A nanobody against a phage gp6-like head-tail connector protein

The target is a phage gp6-like head-tail connector protein from Rhodobacterales, possibly a single domain of it, and the binder is a nanobody (VHH) of 113 residues.

Target sequence: MALQVSDLKSHLKIDFNDDDLELDRMLSAATTHAERYLRRDFATEYPGGLPNPIEVAIMQHAASMYRFRETASTSSVTEVHMGWRELLSTYRVFS

Starting design: DVQLVESGGGLVQPGGSLRLSCAASESVFRGNEMAWYRQGPGEQRELVAVIGTFGLTKYADSVKGRFTISRDNAKNMVYLLMSNLRPEDTAVYYCNRPDRGPWGQGTQVTVSS

In silico complex, binder last:
Amino acid sequence: MALQVSDLKSHLKIDFNDDDLELDRMLSAATTHAERYLRRDFATEYPGGLPNPIEVAIMQHAASMYRFRETASTSSVTEVHMGWRELLSTYRVFS
Amino acid sequence: DVQLVESGGGLVQPGGSLRLSCAASESVFRGNEMAWYRQGPGEQRELVAVIGTFGLTKYADSVKGRFTISRDNAKNMVYLLMSNLRPEDTAVYYCNRPDRGPWGQGTQVTVSS
Repeated sequence: MALQVSDLKSHLKIDFNDDDLELDRMLSAATTHAERYLRRDFATEYPGGLPNPIEVAIMQHAASMYRFRETASTSSVTEVHMGWRELLSTYRVFS
Repeated sequence: DVQLVESGGGLVQPGGSLRLSCAASESVFRGNEMAWYRQGPGEQRELVAVIGTFGLTKYADSVKGRFTISRDNAKNMVYLLMSNLRPEDTAVYYCNRPDRGPWGQGTQVTVSS
């Protein structure tokens, strides 16, 4: 099943719609980041849906961006862990 | 180089409908919010509707309930279904990423009685 903003809202326990477009933007950014990190075109390689570890990684990354969106852009976001990066690493193709 | 092609405009009577289309290059479209803007004669370009990559939308108050933005990510297409058109909707309509140039030629929509 393809990721949707409703999945991200459920993950963050959000029940309002005010940030829907911002959440869409963050989910899109996390997806693009995963594509670049893995050097894969997801539409081409996974037409039936992403493998679960990649979906979870994208979800965690987008959620992290949303939770820290109010931090000044020039400040580093303190991230307790980067579990989503670990999930992606098993899918990396080096060239 | 032309990266945005709007189409589907025309002359319609008040209350009529039109469906605008926008073909965008992959570099403009992929992973980006897409928007429709419009510009009347001598006016500033104004935002009409925005759609995110996952289909979440936002509309200007003046068009809510009458216009529907949609997108086809496989074809790099954005659409604007305009219903119950009014003379004040007369403008050149443009698609693009929000607040970005360069702009295409646009498509003229004229609503006249």

The starting design rests its CDR1 and CDR2 loops against a largely helical face of the target. In CDR1, R30 forms salt bridges with the target's E35 and D41, while E26 lies near the like charge of D41. G31 makes a backbone hydrogen bond to the target's S28, and E33 pairs with its R25 and touches its L21. In CDR2, binder residues T53, F54, G55 and L56 all make backbone hydrogen bonds to the target's D24. F54 and L56 also cover the nonpolar surface around the target's V5, and V50 meets its L21.

Residues are numbered sequentially along each chain, not by an antibody scheme. All structures and binding outcomes here come from computation, not measurement. Each mutant is compared with the working design, the best one up to that point.

Changing F to L at position 54, in CDR2, ranks far lower, and the mutant has no reliable pose. The original ring lies against the target's V5, D24, L27 and S28. Leucine is also hydrophobic but is smaller and lacks a flat face, so it probably cannot cover the same surface.

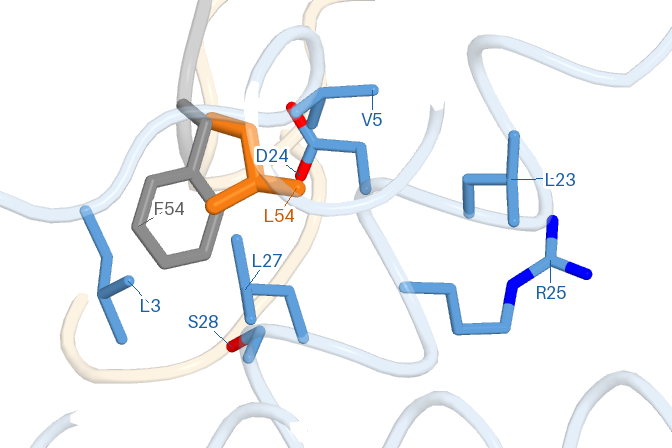
F to L at position 54, overlaid on the earlier pose near target V5, D24, L27 and S28, with the old side chain gray, the new one orange and target residues blue. Here and below, any dashes link polar atoms that lie close in one sampled model; some don't hold up in repeat predictions, and the text doesn't count them.

G to R at position 52 is computed to be strongly unfavorable. The glycine only grazes the target's L21 and D24, and with arginine the complex cannot be modelled with confidence. Although acidic target residues lie nearby, there may be no room for a long side chain so close to the loop's hydrogen bonds.

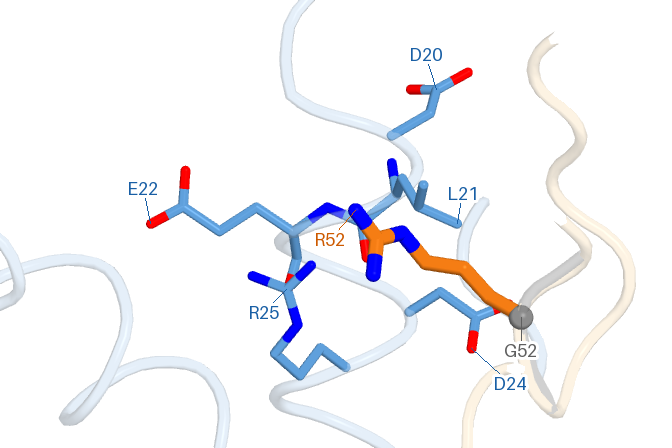
G to R at position 52, overlaid on the earlier pose near target D20, L21 and D24.

With K to R at position 58, the mutant is far inferior by the score and its placement is uncertain. The lysine merely brushes the target's L21, and arginine keeps its charge. So small a contact does not explain so large a loss.

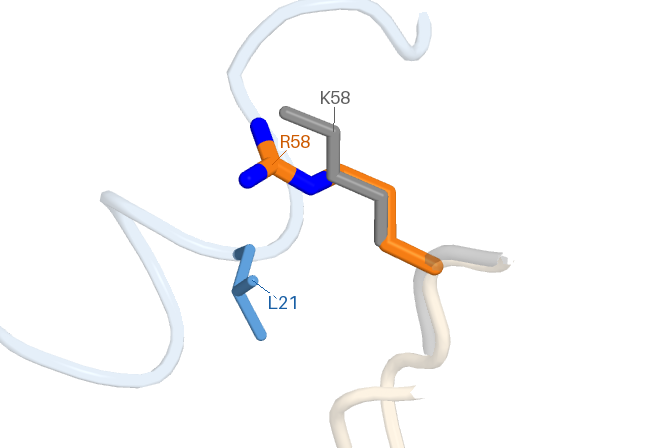
K to R at position 58, overlaid on the earlier pose beside target L21.

G to L at position 31, in CDR1, is expected to enhance affinity. Glycine offers only a backbone hydrogen bond to the target's S28. Leucine keeps that bond and lays its side chain against the target's T31 and T32. Threonine carries a methyl group as well as a hydroxyl, so the gain plausibly comes from burying nonpolar surface that glycine leaves uncovered. This mutant becomes the working design.

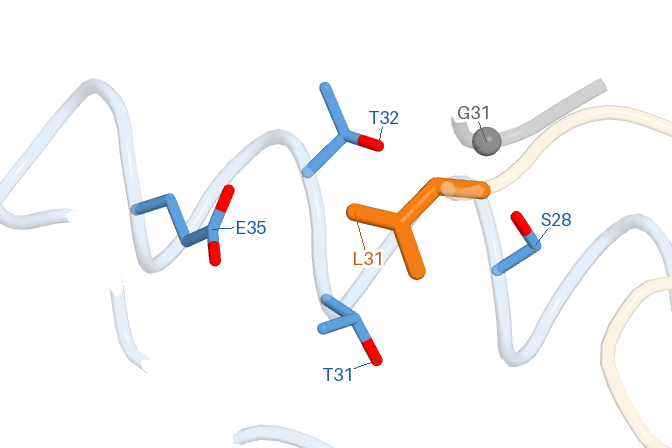
G to L at position 31, with target S28, T31, T32 and E35.

A mutant combining R to K at position 30, T to S at 53, F to R at 54 and L to K at 56 ranks much lower. It has no dependable pose in which to inspect contacts. The first two changes are conservative, whereas the others put charges where hydrophobic side chains meet the target's V5 and its neighbors. Lost packing is a likely cause, though no change is tested alone.

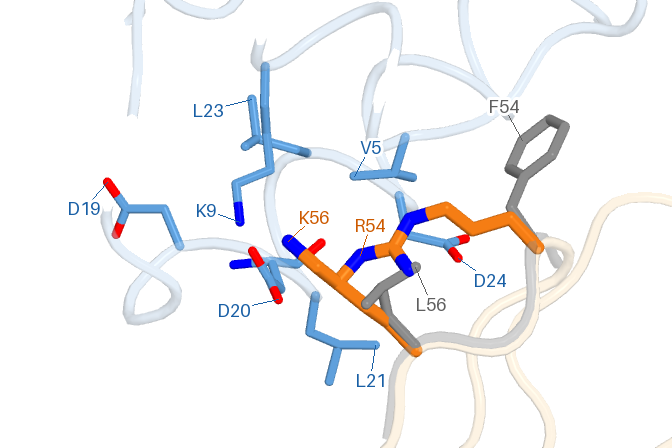
F to R at position 54 and L to K at 56, overlaid on the earlier pose near target V5, D20 and D24.

L to I at position 31 is predicted to reduce affinity sharply. Leucine's contacts with the target's S28, T31 and T32 give way to an uncertain pose. The two side chains are the same size, but isoleucine branches right beside the backbone, which may crowd a loop that accommodates both glycine and leucine.

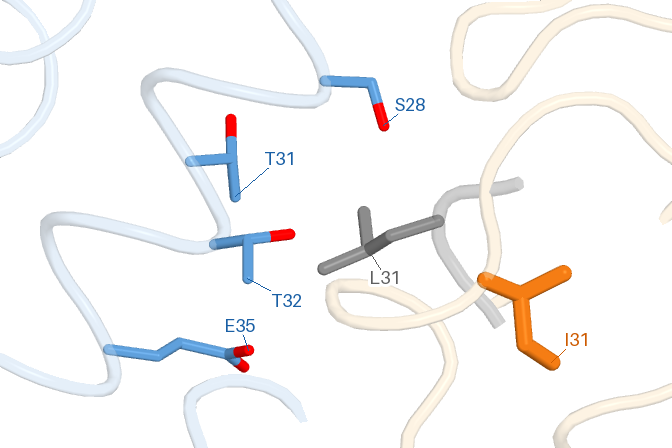
L to I at position 31, with target S28, T31 and T32.

Reversing a charge, K to D at position 58, leaves the ranking about level. Aspartate, like lysine, hardly reaches the target's L21. Elsewhere, the binder's L56 gains contact with L21 as V50 loses it, and E26 is no longer close to the target's D41. A positive charge seems unnecessary at position 58, and the working design keeps its lysine.

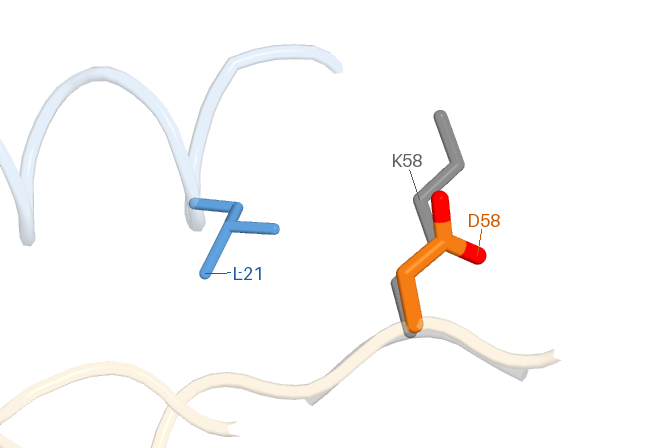
K to D at position 58, beside target L21.

V to M at position 50 is inferior by the score. Both side chains rest against the target's L21, so the contacts offer no clear reason. The longer, more flexible methionine may pay more to settle into a space that valine already fills.

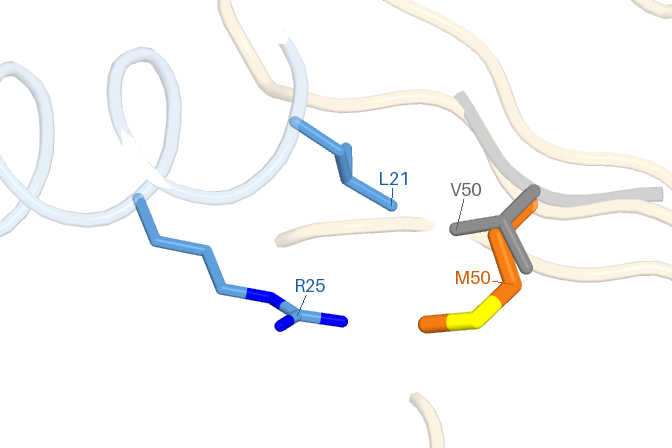
V to M at position 50, with target L21 and R25.

F to L at position 54, now in the design carrying L31, again ranks far lower. The ring's packing against the target's V5, D24, L27 and S28 is replaced by no trustworthy arrangement. The added contact in CDR1 evidently does not compensate for this change in CDR2.

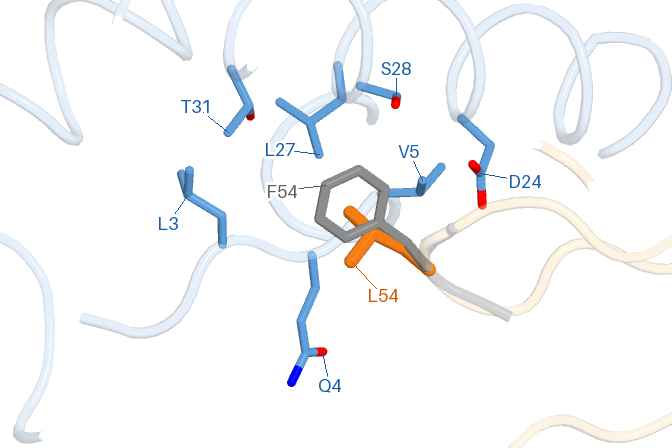
F to L at position 54, overlaid on the earlier pose near target V5, D24, L27 and S28.

Together, R to K at position 30, N to Y at 32, G to S at 52 and F to L at 54 are computed to be highly unfavorable, and leave the pose unresolved. The binder's N32 and G52 have only marginal contacts, the former with the target's S28, and both are replaced by larger residues. Leucine at 54 causes such a loss by itself, so little can be learned about the other changes.

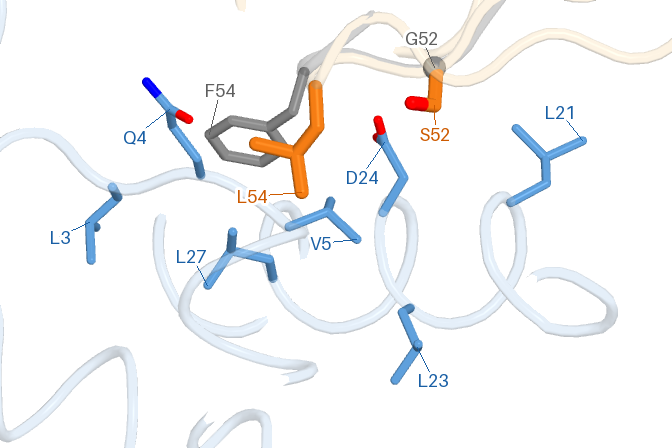
F to L at position 54 and G to S at 52, overlaid on the earlier pose near target V5, L21, D24 and L27.

L to I at position 56 ranks higher and is carried forward. Leucine lies against the target's V5, D20 and D24. Isoleucine keeps that packing and extends it to L21, though the backbone hydrogen bond to D24 is lost. The binder's F54 also reaches the target's L3. A better fit across this nonpolar surface appears to outweigh the missing bond. The same exchange that fares poorly at position 31 suits this site, a reminder that shape must be judged locally.

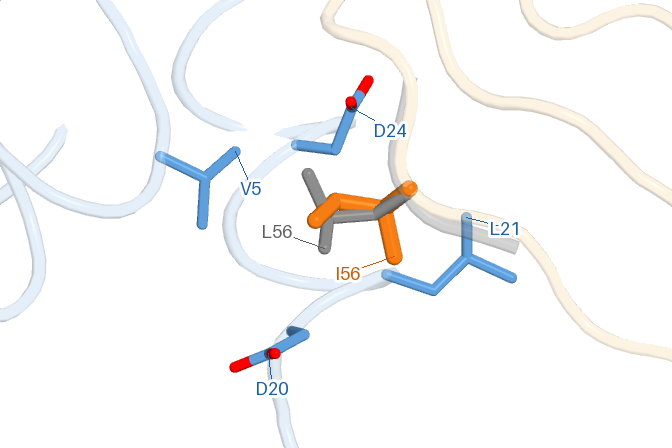
L to I at position 56, with target V5, D20, L21 and D24.

T to S at position 53 is essentially neutral by the score and is not adopted. Serine preserves both the backbone hydrogen bond to the target's D24 and the hydrogen bond to its S28, while the binder's L31 loses its backbone bond to S28. Threonine's methyl group seems to contribute little.

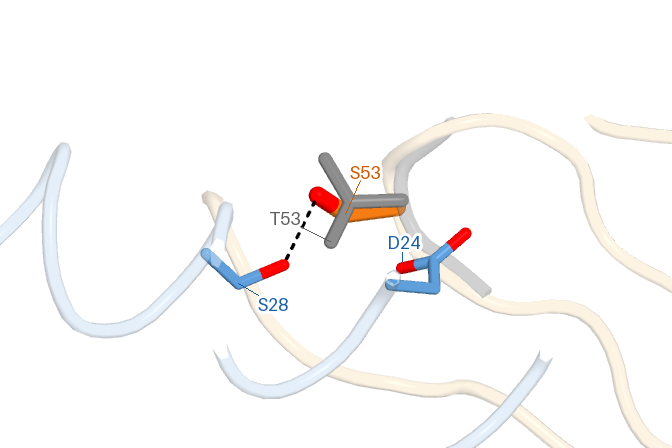
T to S at position 53, with target D24 and S28.

The combination of R to G at position 30, V to I at 50, F to I at 54 and I to V at 56 is expected to reduce affinity greatly. No convincing pose emerges. Glycine cannot form the salt bridges to the target's E35 and D41, and smaller residues at 54 and 56 offer less surface to its L3, V5, L21 and L27. Any of these losses could contribute.

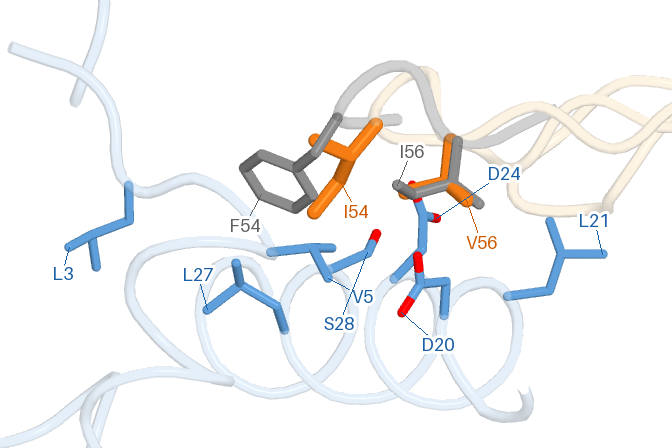
F to I at position 54 and I to V at 56, with target L3, V5, L21 and L27.

Changing N to Y at position 32, T to V at 53, I to S at 56 and K to N at 58 gives a far inferior score and an ill-defined complex. Valine lacks the hydroxyl that can bond to the target's S28. Serine and asparagine shorten side chains that, in the working design, both lie against its L21. The mutant retains F54, so the ring alone seems insufficient to hold the interface.

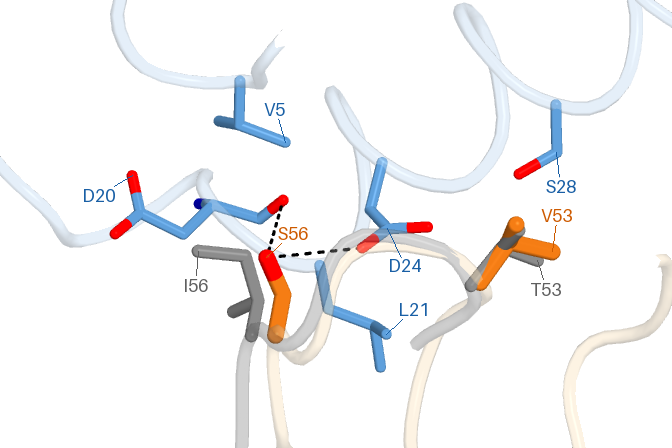
I to S at position 56 and T to V at 53, with target V5, L21, D24 and S28.

T to I at position 53, F to L at 54, I to S at 56 and K to N at 58 together rank much lower, also without a settled pose. The changes remove a hydroxyl, the aromatic ring and the hydrophobic cover over the target's V5 and L21. Their effects cannot be separated, although leucine at 54 is already unfavorable on its own.

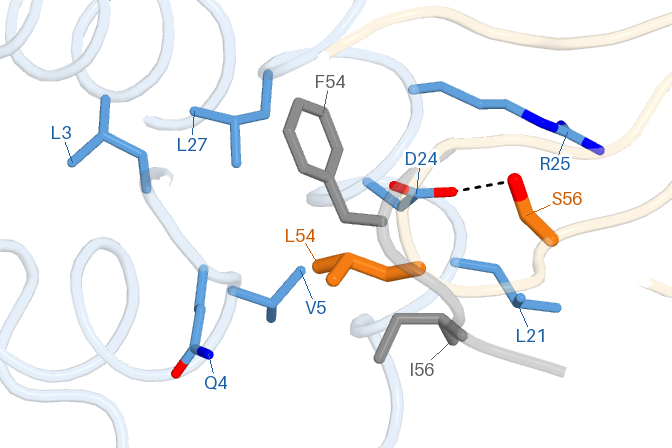
F to L at position 54 and I to S at 56, with target L3, V5, L21, D24 and L27.

For I to M at position 56, the computed outcome is about unchanged. Methionine covers the same target residues, V5, D20, L21 and D24, and restores the backbone hydrogen bond to D24. The site apparently accepts either hydrophobic shape, and the regained bond brings no clear advantage. Isoleucine stays in the working design.

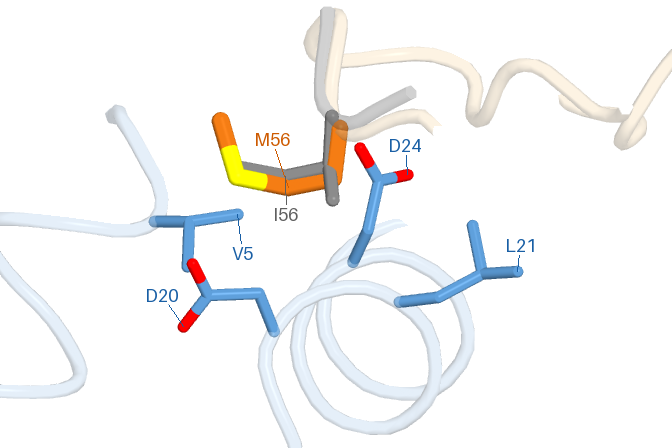
I to M at position 56, with target V5, D20, L21 and D24.

A mutant with R to K at position 30, T to S at 53, G to H at 55 and I to M at 56 is superior by the score and becomes the working design. Lysine maintains the salt bridges to the target's E35 and D41. Histidine keeps glycine's backbone bond to D24, and methionine adds its own while preserving the packing. Both S53 and L31 of the binder lose their hydrogen bonds to the target's S28, which suggests these are dispensable here. Since the changes at 53 and 56 are each neutral alone, the gain may come from K30, H55 or the combination, but the contacts do not settle which.

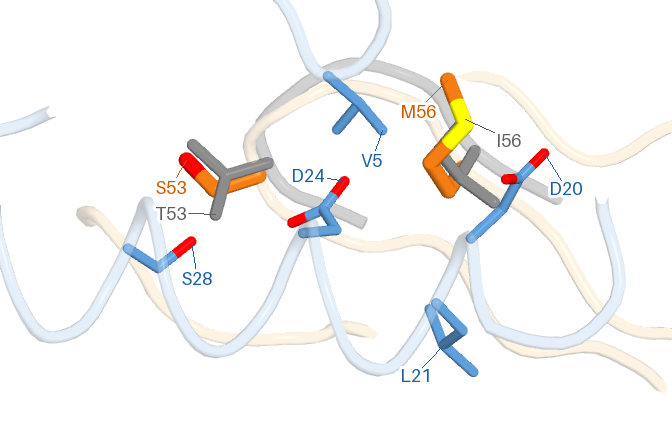
I to M at position 56 and T to S at 53, with target V5, D20, L21, D24 and S28.

Changing L to G at position 31, S to T at 53, H to G at 55 and M to L at 56 is computed to be very unfavorable. These changes restore the starting sequence except for K30. The hydrogen bonds to the target's S28 return, F54 touches its V5, and E26 moves away from its D41. However, position 31 no longer covers the target's T31 and T32, and position 56 no longer reaches its L21. In line with the single changes at those positions, packing seems to count for more than the recovered bonds.

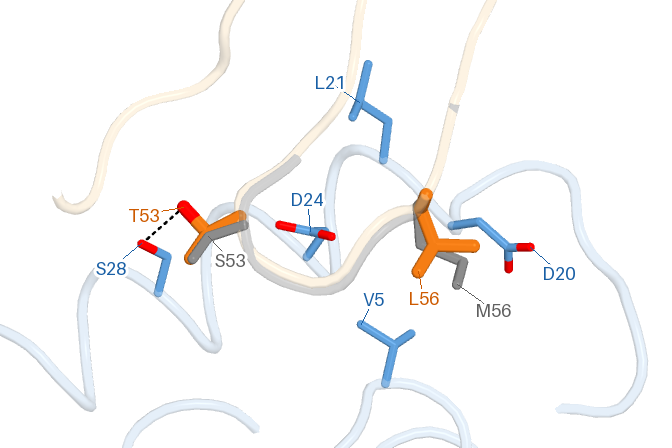
M to L at position 56 and S to T at 53, with target V5, D20, L21, D24 and S28.

F to M at position 54 ranks far lower. Methionine keeps the backbone bond to the target's D24 and still lies against D24, L27 and S28, but it loses L3. The binder's S53 regains its bond to S28 and E26 leaves the vicinity of D41, yet K30 loses its salt bridges to both E35 and D41. A change in CDR2 thus disturbs CDR1, suggesting that the rigid ring helps to orient the whole binder.

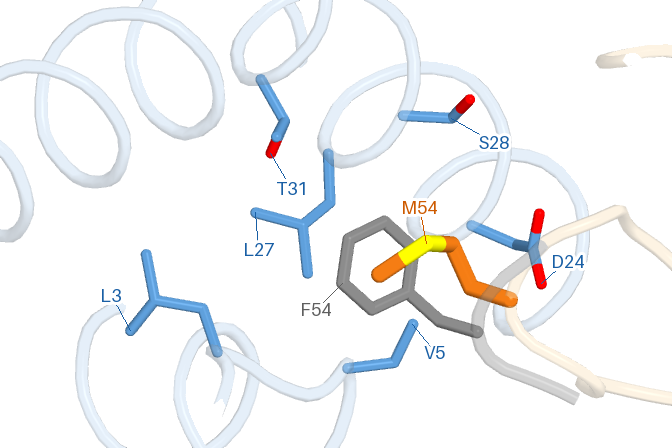
F to M at position 54, with target L3, D24, L27 and S28.

The best design overall carries R to K at position 30, G to L at 31, T to S at 53, G to H at 55 and L to M at 56. It ranks far higher than the starting design, and its interface is predicted with moderate confidence.

Final design: DVQLVESGGGLVQPGGSLRLSCAASESVFKLNEMAWYRQGPGEQRELVAVIGSFHMTKYADSVKGRFTISRDNAKNMVYLLMSNLRPEDTAVYYCNRPDRGPWGQGTQVTVSS

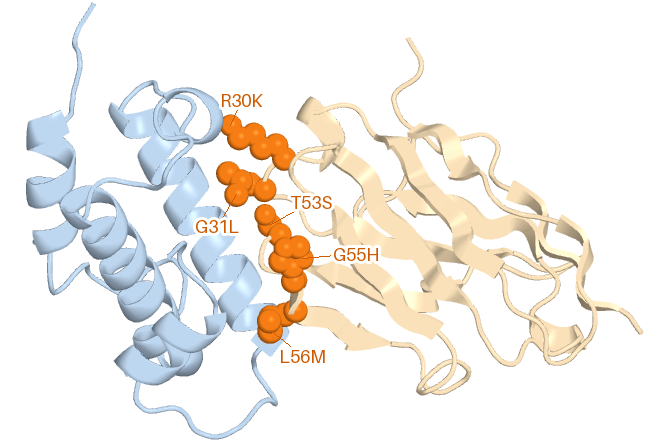
The whole final complex, with the target pale blue, the binder pale orange and side chains that differ from the start as orange spheres.

Against this target, the predictions favor a CDR2 loop whose backbone bonds to the target's D24, flanked by well-fitted hydrophobic side chains. They favor phenylalanine at binder position 54, over the target's L3, L27 and S28, and isoleucine or methionine at 56, spanning its V5 and L21. Valine is preferred to methionine at 50, serine and threonine both serve at 53, and histidine is accommodated at 55. In CDR1, leucine at 31 is favored against the target's T31 and T32. The best design also keeps a positive charge at 30, facing the target's E35 and D41, and glutamate at 33, facing its R25, although neither charge is tested alone.

The predictions argue against replacing the ring at 54, against isoleucine at 31, and against arginine at 52 or 58. Polar residues at 56 and nonpolar ones at 53 appear only in poorly ranked combinations, so they warrant more tentative caution. Hydrogen bonds to the target's S28 appear less worth preserving than the packing on either side of it.